# Side-chain replacements in a nanobody against glutaredoxin

The target was glutaredoxin, a small redox protein: MSQVVVYSSDWCPYCMRAKALLEKKGVAFEEIKVDGKPQVRAEMAQKAGRTSVPQIWIGAKHIGGCDDLFALERAGKLDALLLV

The starting binder was a nanobody (VHH): EVQLVESGGGLVQAGGSLRLSCAASGFTDEIILTDWYRQAPGKQRVVVASITSVGSTNYSNSVKGRFTISRDNAKNTVYLQMNSLKPEDTAVYYCAALTPYSRGSLSDYYWGQGTQVTVSS

Predicted complex (target, then binder):
Amino acid sequence: MSQVVVYSSDWCPYCMRAKALLEKKGVAFEEIKVDGKPQVRAEMAQKAGRTSVPQIWIGAKHIGGCDDLFALERAGKLDALLLV
Amino acid sequence: EVQLVESGGGLVQAGGSLRLSCAASGFTDEIILTDWYRQAPGKQRVVVASITSVGSTNYSNSVKGRFTISRDNAKNTVYLQMNSLKPEDTAVYYCAALTPYSRGSLSDYYWGQGTQVTVSS
Repeated sequence: MSQVVVYSSDWCPYCMRAKALLEKKGVAFEEIKVDGKPQVRAEMAQKAGRTSVPQIWIGAKHIGGCDDLFALERAGKLDALLLV
Repeated sequence: EVQLVESGGGLVQAGGSLRLSCAASGFTDEIILTDWYRQAPGKQRVVVASITSVGSTNYSNSVKGRFTISRDNAKNTVYLQMNSLKPEDTAVYYCAALTPYSRGSLSDYYWGQGTQVTVSS
């Protein structure tokens, strides 16, 4: 079962949307809050190539943000990624 | 036909309480997130509370500890219990619903018509 990691913050509607989809899939995920943690946000930015939250990984694969996650669901591709 | 209907708004004195309801009908996809937004006169529409289909909640700092979002799956209804109301809470309150096939942006939400909440001093 692939590990799912979500970088997020408390005041983030897009983070809430991404989590809602993952929760609907029944997927356990690790949530890494960036609030007040500039080193954590910098690590996310280095790994993702982006500074915004959310940023989502499934295993080693960087999915992107909320729009990227929902695009995979609309294309019917998200379930297969979660099973790897 | 997809429909969200808000109810429960009204005029209330400061320190009072109201419970808003958002009844959903006609959805063919599961609603995975329901938000309550509010728009005060001359201001931008902002989210105040959110609940997922599995019951996870989030609140803005301005309402945390005073407002409670909940849902009743049997009735396809989401509630916002608003306690200790302040004049600053005066706004039109909208419920908004997200399904898995929405684009995941604010413009892709299904929206209700809004219900007015007025808190007098």

The site on the target combined a loop, S9 to C12, with helical surface running from P13 to K24 and including F70, E73 and R74. It offered nonpolar side chains such as W11, M16, A20 and F70 among the charges of R17, E23, K24 and R74.

All structures and binding effects here were computed rather than measured, and they could be mistaken. Each variant was made from the best design so far, the incumbent, and compared with it. Residues are numbered sequentially along each chain, not by an antibody scheme.

## 1. E30Q

Binder E30, in CDR1, lay against target K24 and formed a salt bridge with it. In summary, E30Q was predicted to be a neutral change, and the starting design remained the incumbent.

Glutamine lost the salt bridge but still touched K24, which also gained a contact with binder P100. The charge pair may have been worth little, as is common where water competes for both partners.

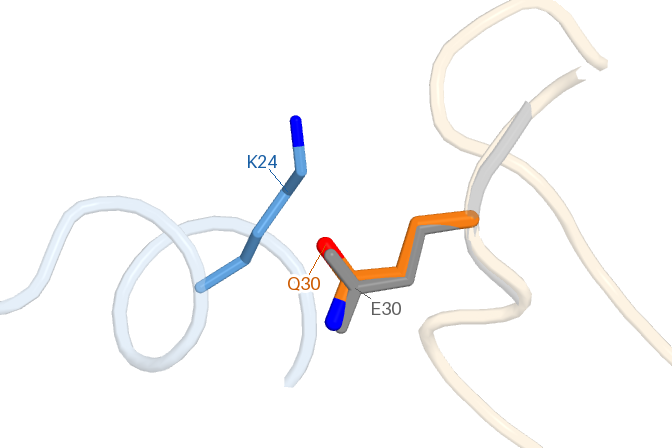
E30Q beside target K24, with the old side chain in gray, the new one in orange and the target residue in blue. These views use one predicted model apiece and draw its polar contacts as dashes; only those that persist from model to model count as bonds in the text.

## 2. L33I

Binder L33, in CDR1, rested on target M16, R17 and A20. Against this target, L33I made for a far worse predicted binder and was dropped.

The variant could not be placed reliably, so its contacts offered no explanation. Isoleucine matches leucine in size but branches at the beta carbon, next to the backbone, which suggests that shape mattered here.

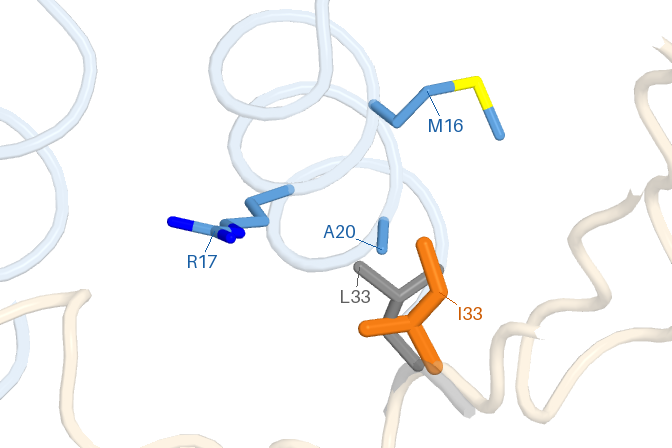
L33I with target M16, R17 and A20.

## 3. S53Y

Binder S53, in CDR2, had no consistent contact with the target. S53Y left the computed stability of the complex about unchanged and was not kept.

The tyrosine reached target K24. Touching a flexible lysine may have returned too little to matter: an added contact need not be an added benefit.

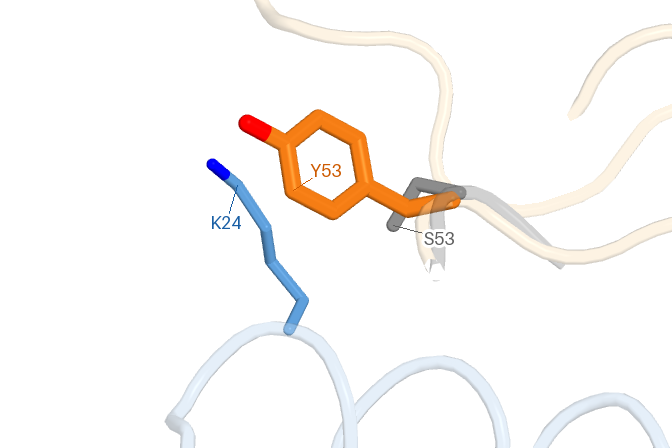
S53Y with target K24.

## 4. S56Y

Binder S56, in CDR2, made a hydrogen bond to target E23. The S56Y variant was predicted to bind far less strongly and was set aside.

No dependable binding geometry emerged. Tyrosine also has a hydroxyl, but carries it much farther from the backbone, so it probably could not reproduce serine's bond to the carboxylate.

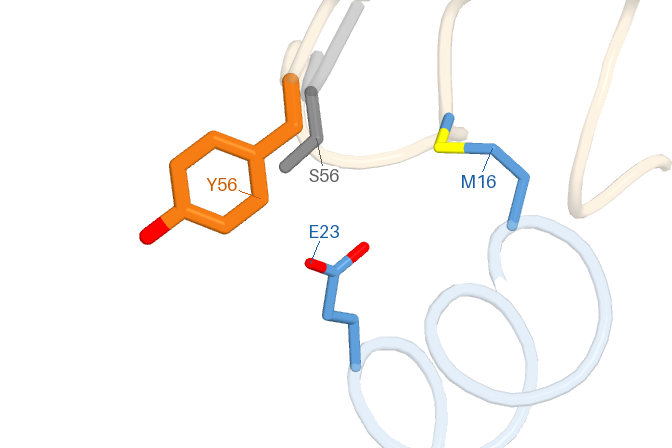
S56Y with target M16 and E23.

## 5. S53I

This replacement put isoleucine at binder S53, which lacked a steady partner. The prediction for S53I amounted to a neutral change, and serine stayed.

I53 touched target K24, and binder T52 gained packing against target E23. With aromatic and aliphatic side chains faring alike, position 53 appeared tolerant but unrewarding.

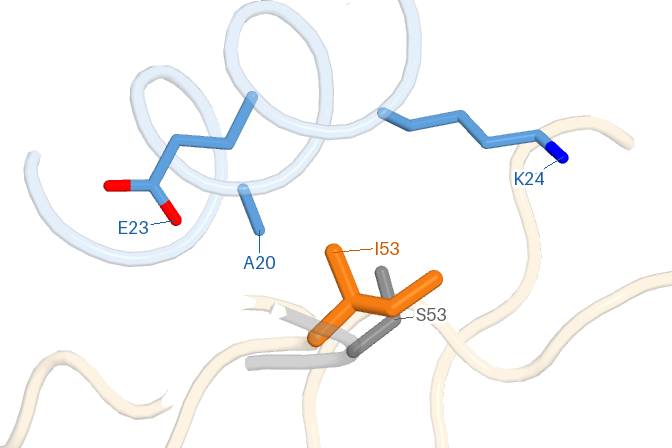
S53I with target A20, E23 and K24.

## 6. R103H

Binder R103, in CDR3, only grazed target D67, F70 and R74. R103H made for an essentially unchanged binder in the prediction, so the incumbent stood.

Histidine held no lasting contact with the target. The arginine's glancing contacts had presumably contributed little.

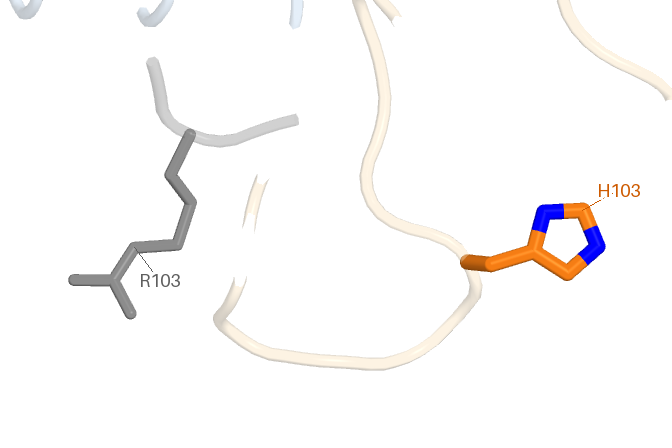
R103H, with the old binder laid onto the new pose and no target residue near enough to be drawn.

## 7. T57I

Binder T57, in CDR2, made only marginal contact with target M16. T57I destabilized the modelled complex and was discarded.

The variant's placement was uncertain, and so faint an original contact did not explain the loss. Threonine's hydroxyl may have helped maintain the shape of CDR2.

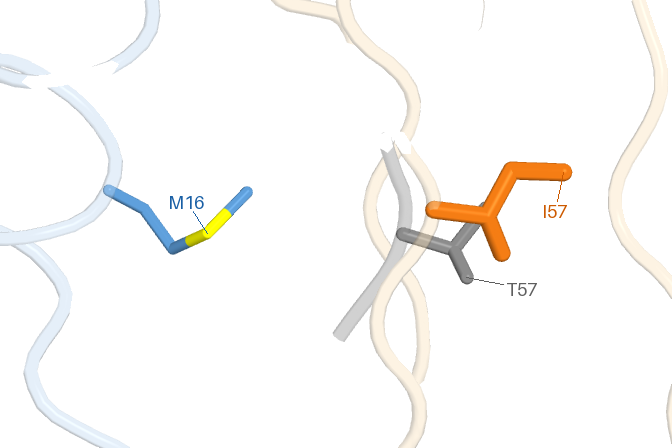
T57I with target M16.

## 8. L98R

Binder L98, in CDR3, sat against target R17 and F70. The L98R variant was expected to bind far less strongly, and leucine was retained.

There was no trustworthy arrangement of the complex to inspect. Arginine would plausibly have brought a positive charge close to R17 while spoiling the nonpolar fit against F70.

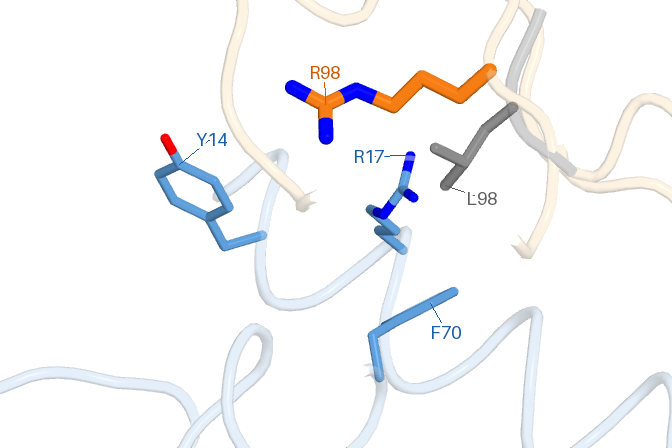
L98R with target Y14, R17 and F70.

## 9. S50V

Binder S50, in CDR2, touched target M16. S50V came out as a large predicted setback and was not carried forward.

The variant found no well-defined position on the target. One possible reason is that valine's beta branch put bulk right beside the backbone, where the surroundings could not accommodate it.

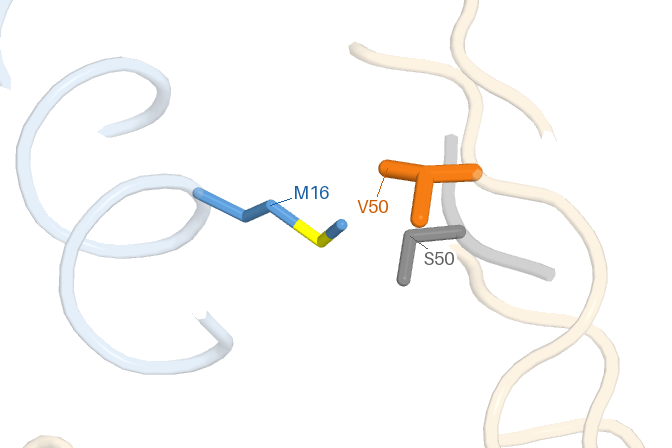
S50V with target M16.

## 10. I32Y

Binder I32, in CDR1, nestled among target A20, L21, K24 and F70. I32Y made for a far worse computed binder, leaving the incumbent in place.

Its contacts could not be assigned with confidence. The largely nonpolar patch probably suited a compact aliphatic group better than a long ring with a polar tip.

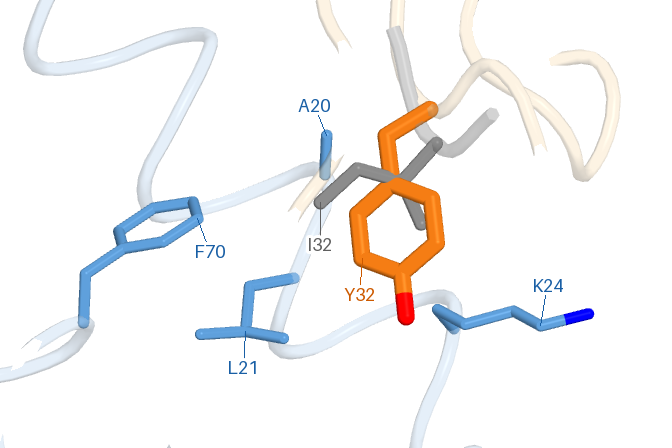
I32Y with target A20, L21, K24 and F70.

## 11. N58M

Binder N58, in CDR2, leaned on target M16. N58M stabilized the modelled complex, and this variant became the incumbent.

Methionine kept the M16 contact and extended to target W11, C12 and P13. Elsewhere, binder T52 gained packing against target E23 and binder P100 against target K24, while binder S50 lost touch with M16. A longer, flexible, nonpolar side chain probably covered this hydrophobic surface better than a short amide could.

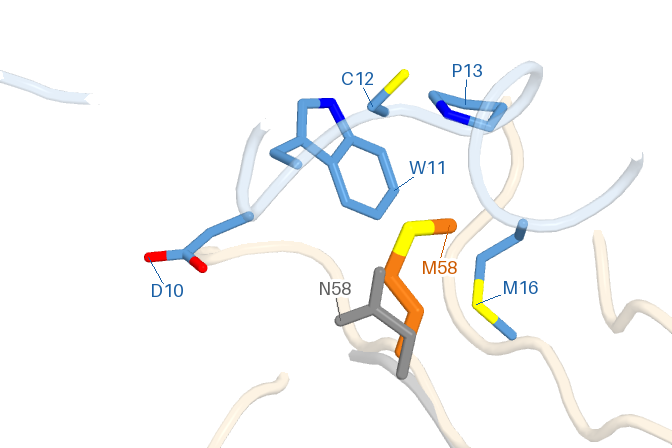
N58M with target D10, W11, C12, P13 and M16.

## 12. S56I

With M58 in place, isoleucine replaced binder S56, a hydrogen-bond partner of target E23. The S56I variant was predicted to bind far less strongly and was dropped.

It yielded no reliable pose. Isoleucine's side chain cannot form hydrogen bonds, and together with S56Y the result suggested a need for a small donor here, although lost bonding could not be separated from added bulk.

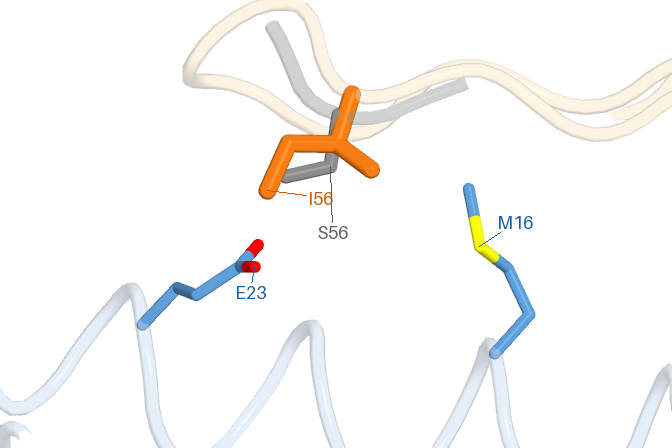
S56I with target M16 and E23.

## 13. V54K

Binder V54, in CDR2, lay against target E23. In summary, V54K was a predicted improvement, and it joined N58M in the incumbent.

Lysine kept the contact with E23. Its positive charge probably suited the acidic neighbor better than valine's methyl groups did, but no salt bridge appeared, so the contacts alone did not account for the gain.

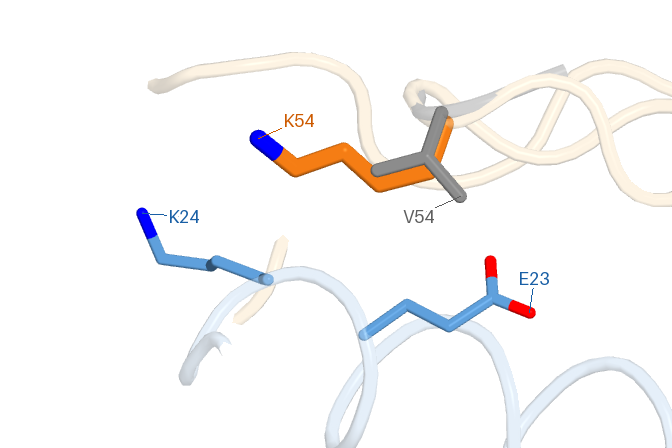
V54K with target E23 and K24.

## 14. I32L

Leucine replaced binder I32, which contacted target A20, L21, K24 and F70. Against the target, I32L made for a worse predicted binder, and isoleucine stayed.

L32 still reached L21, K24 and F70 but lost A20, and the salt bridge from binder E30 to K24 disappeared. Since E30Q had given up that bridge at no evident cost, the poorer nonpolar fit seemed the likelier cause.

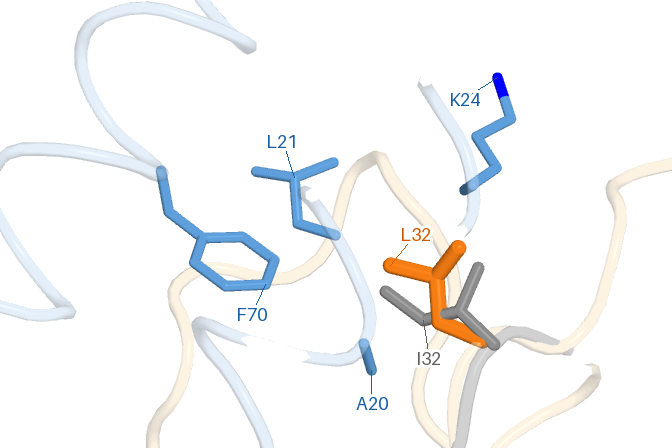
I32L with target A20, L21, K24 and F70.

## 15. T52V

Binder T52, in CDR2, touched target A20 and E23 and made a hydrogen bond to the latter. T52V greatly destabilized the computed complex and was rejected.

Valine retained only the A20 contact. It has nearly threonine's shape, with a methyl in place of the hydroxyl, so the comparison pointed to the hydrogen bond with E23 as an important anchor.

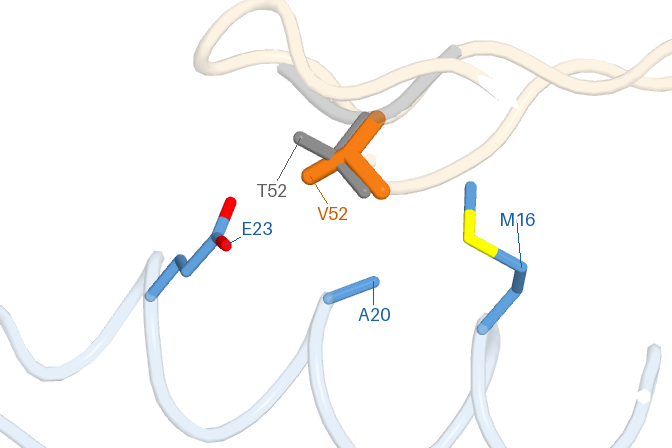
T52V with target M16, A20 and E23.

## 16. R103T

In the incumbent, binder R103 merely brushed target R74. The R103T variant was predicted to bind about as strongly and was not adopted.

Threonine settled against R74, and binder E30 registered renewed packing with target K24. Removing a positive charge near R74 might have been expected to help, but as with histidine, the side chain at 103 seemed to matter little.

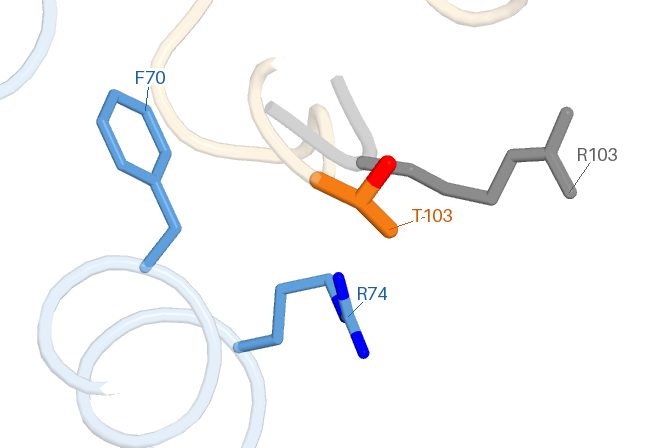
R103T with target F70 and R74.

## 17. S50L

Leucine replaced binder S50, which in this incumbent again touched target M16. S50L was a predicted improvement and was kept alongside N58M and V54K.

L50 contacted target W11, P13 and M16. Binder M58 gave up P13, while binder L33 picked up its contact with target A20 again. Leucine branches farther out than valine, so it may have reached the hydrophobic surface without crowding the backbone. Valine had been tried before the other replacements were present, however, so the background could also have contributed to the contrast.

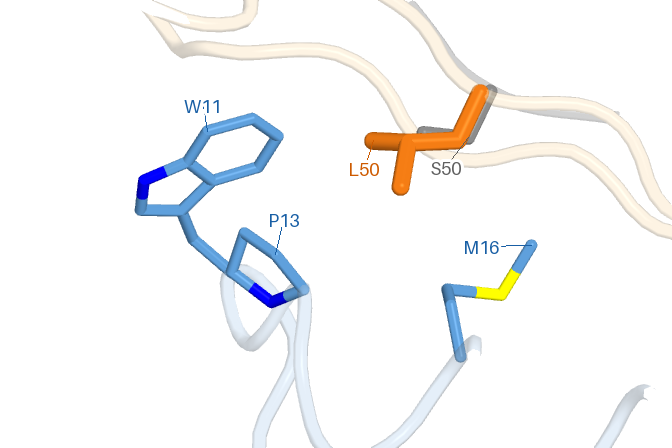
S50L with target W11, P13 and M16.

## The resulting design

The best design carried S50L/V54K/N58M: EVQLVESGGGLVQAGGSLRLSCAASGFTDEIILTDWYRQAPGKQRVVVALITSKGSTMYSNSVKGRFTISRDNAKNTVYLQMNSLKPEDTAVYYCAALTPYSRGSLSDYYWGQGTQVTVSS

It was predicted to bind far better than the starting design, and its interface was modelled with moderate confidence. Binder L50 and M58, with framework residues V47 and S60, gathered around target W11. Target R74 made hydrogen bonds with the backbone of binder Y101 and S102 and a salt bridge with binder D108, although the like charge of binder R103 remained nearby.

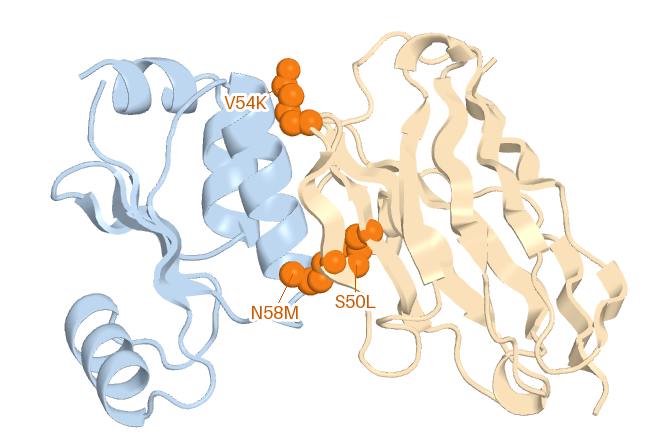
The whole final complex, with the target in pale blue, the binder in pale orange and the side chains that differ from the start as orange spheres.

## What this target wants from a binder

The predictions favored nonpolar side chains with reach over target W11, P13 and M16, supplied by leucine at binder position 50 and methionine at 58. Around target E23, they favored the small hydroxyl donors T52 and S56, with lysine at 54. On the helical surface around target R17, A20 and F70, they favored the aliphatic binder residues I32, L33 and L98, with a fit so specific at 32 and 33 that even exchanging leucine and isoleucine was costly.

The binder changes to avoid, by the same predictions, were losing the hydroxyl at 52, adding bulk at 56, or placing tyrosine at 32, valine at 50, isoleucine at 57 or arginine at 98. Positions 30, 53 and 103 tolerated the replacements tried but gained nothing from them. Predicted affinity appeared to rest mainly on well-shaped hydrophobic packing and suitable polar partners for target E23.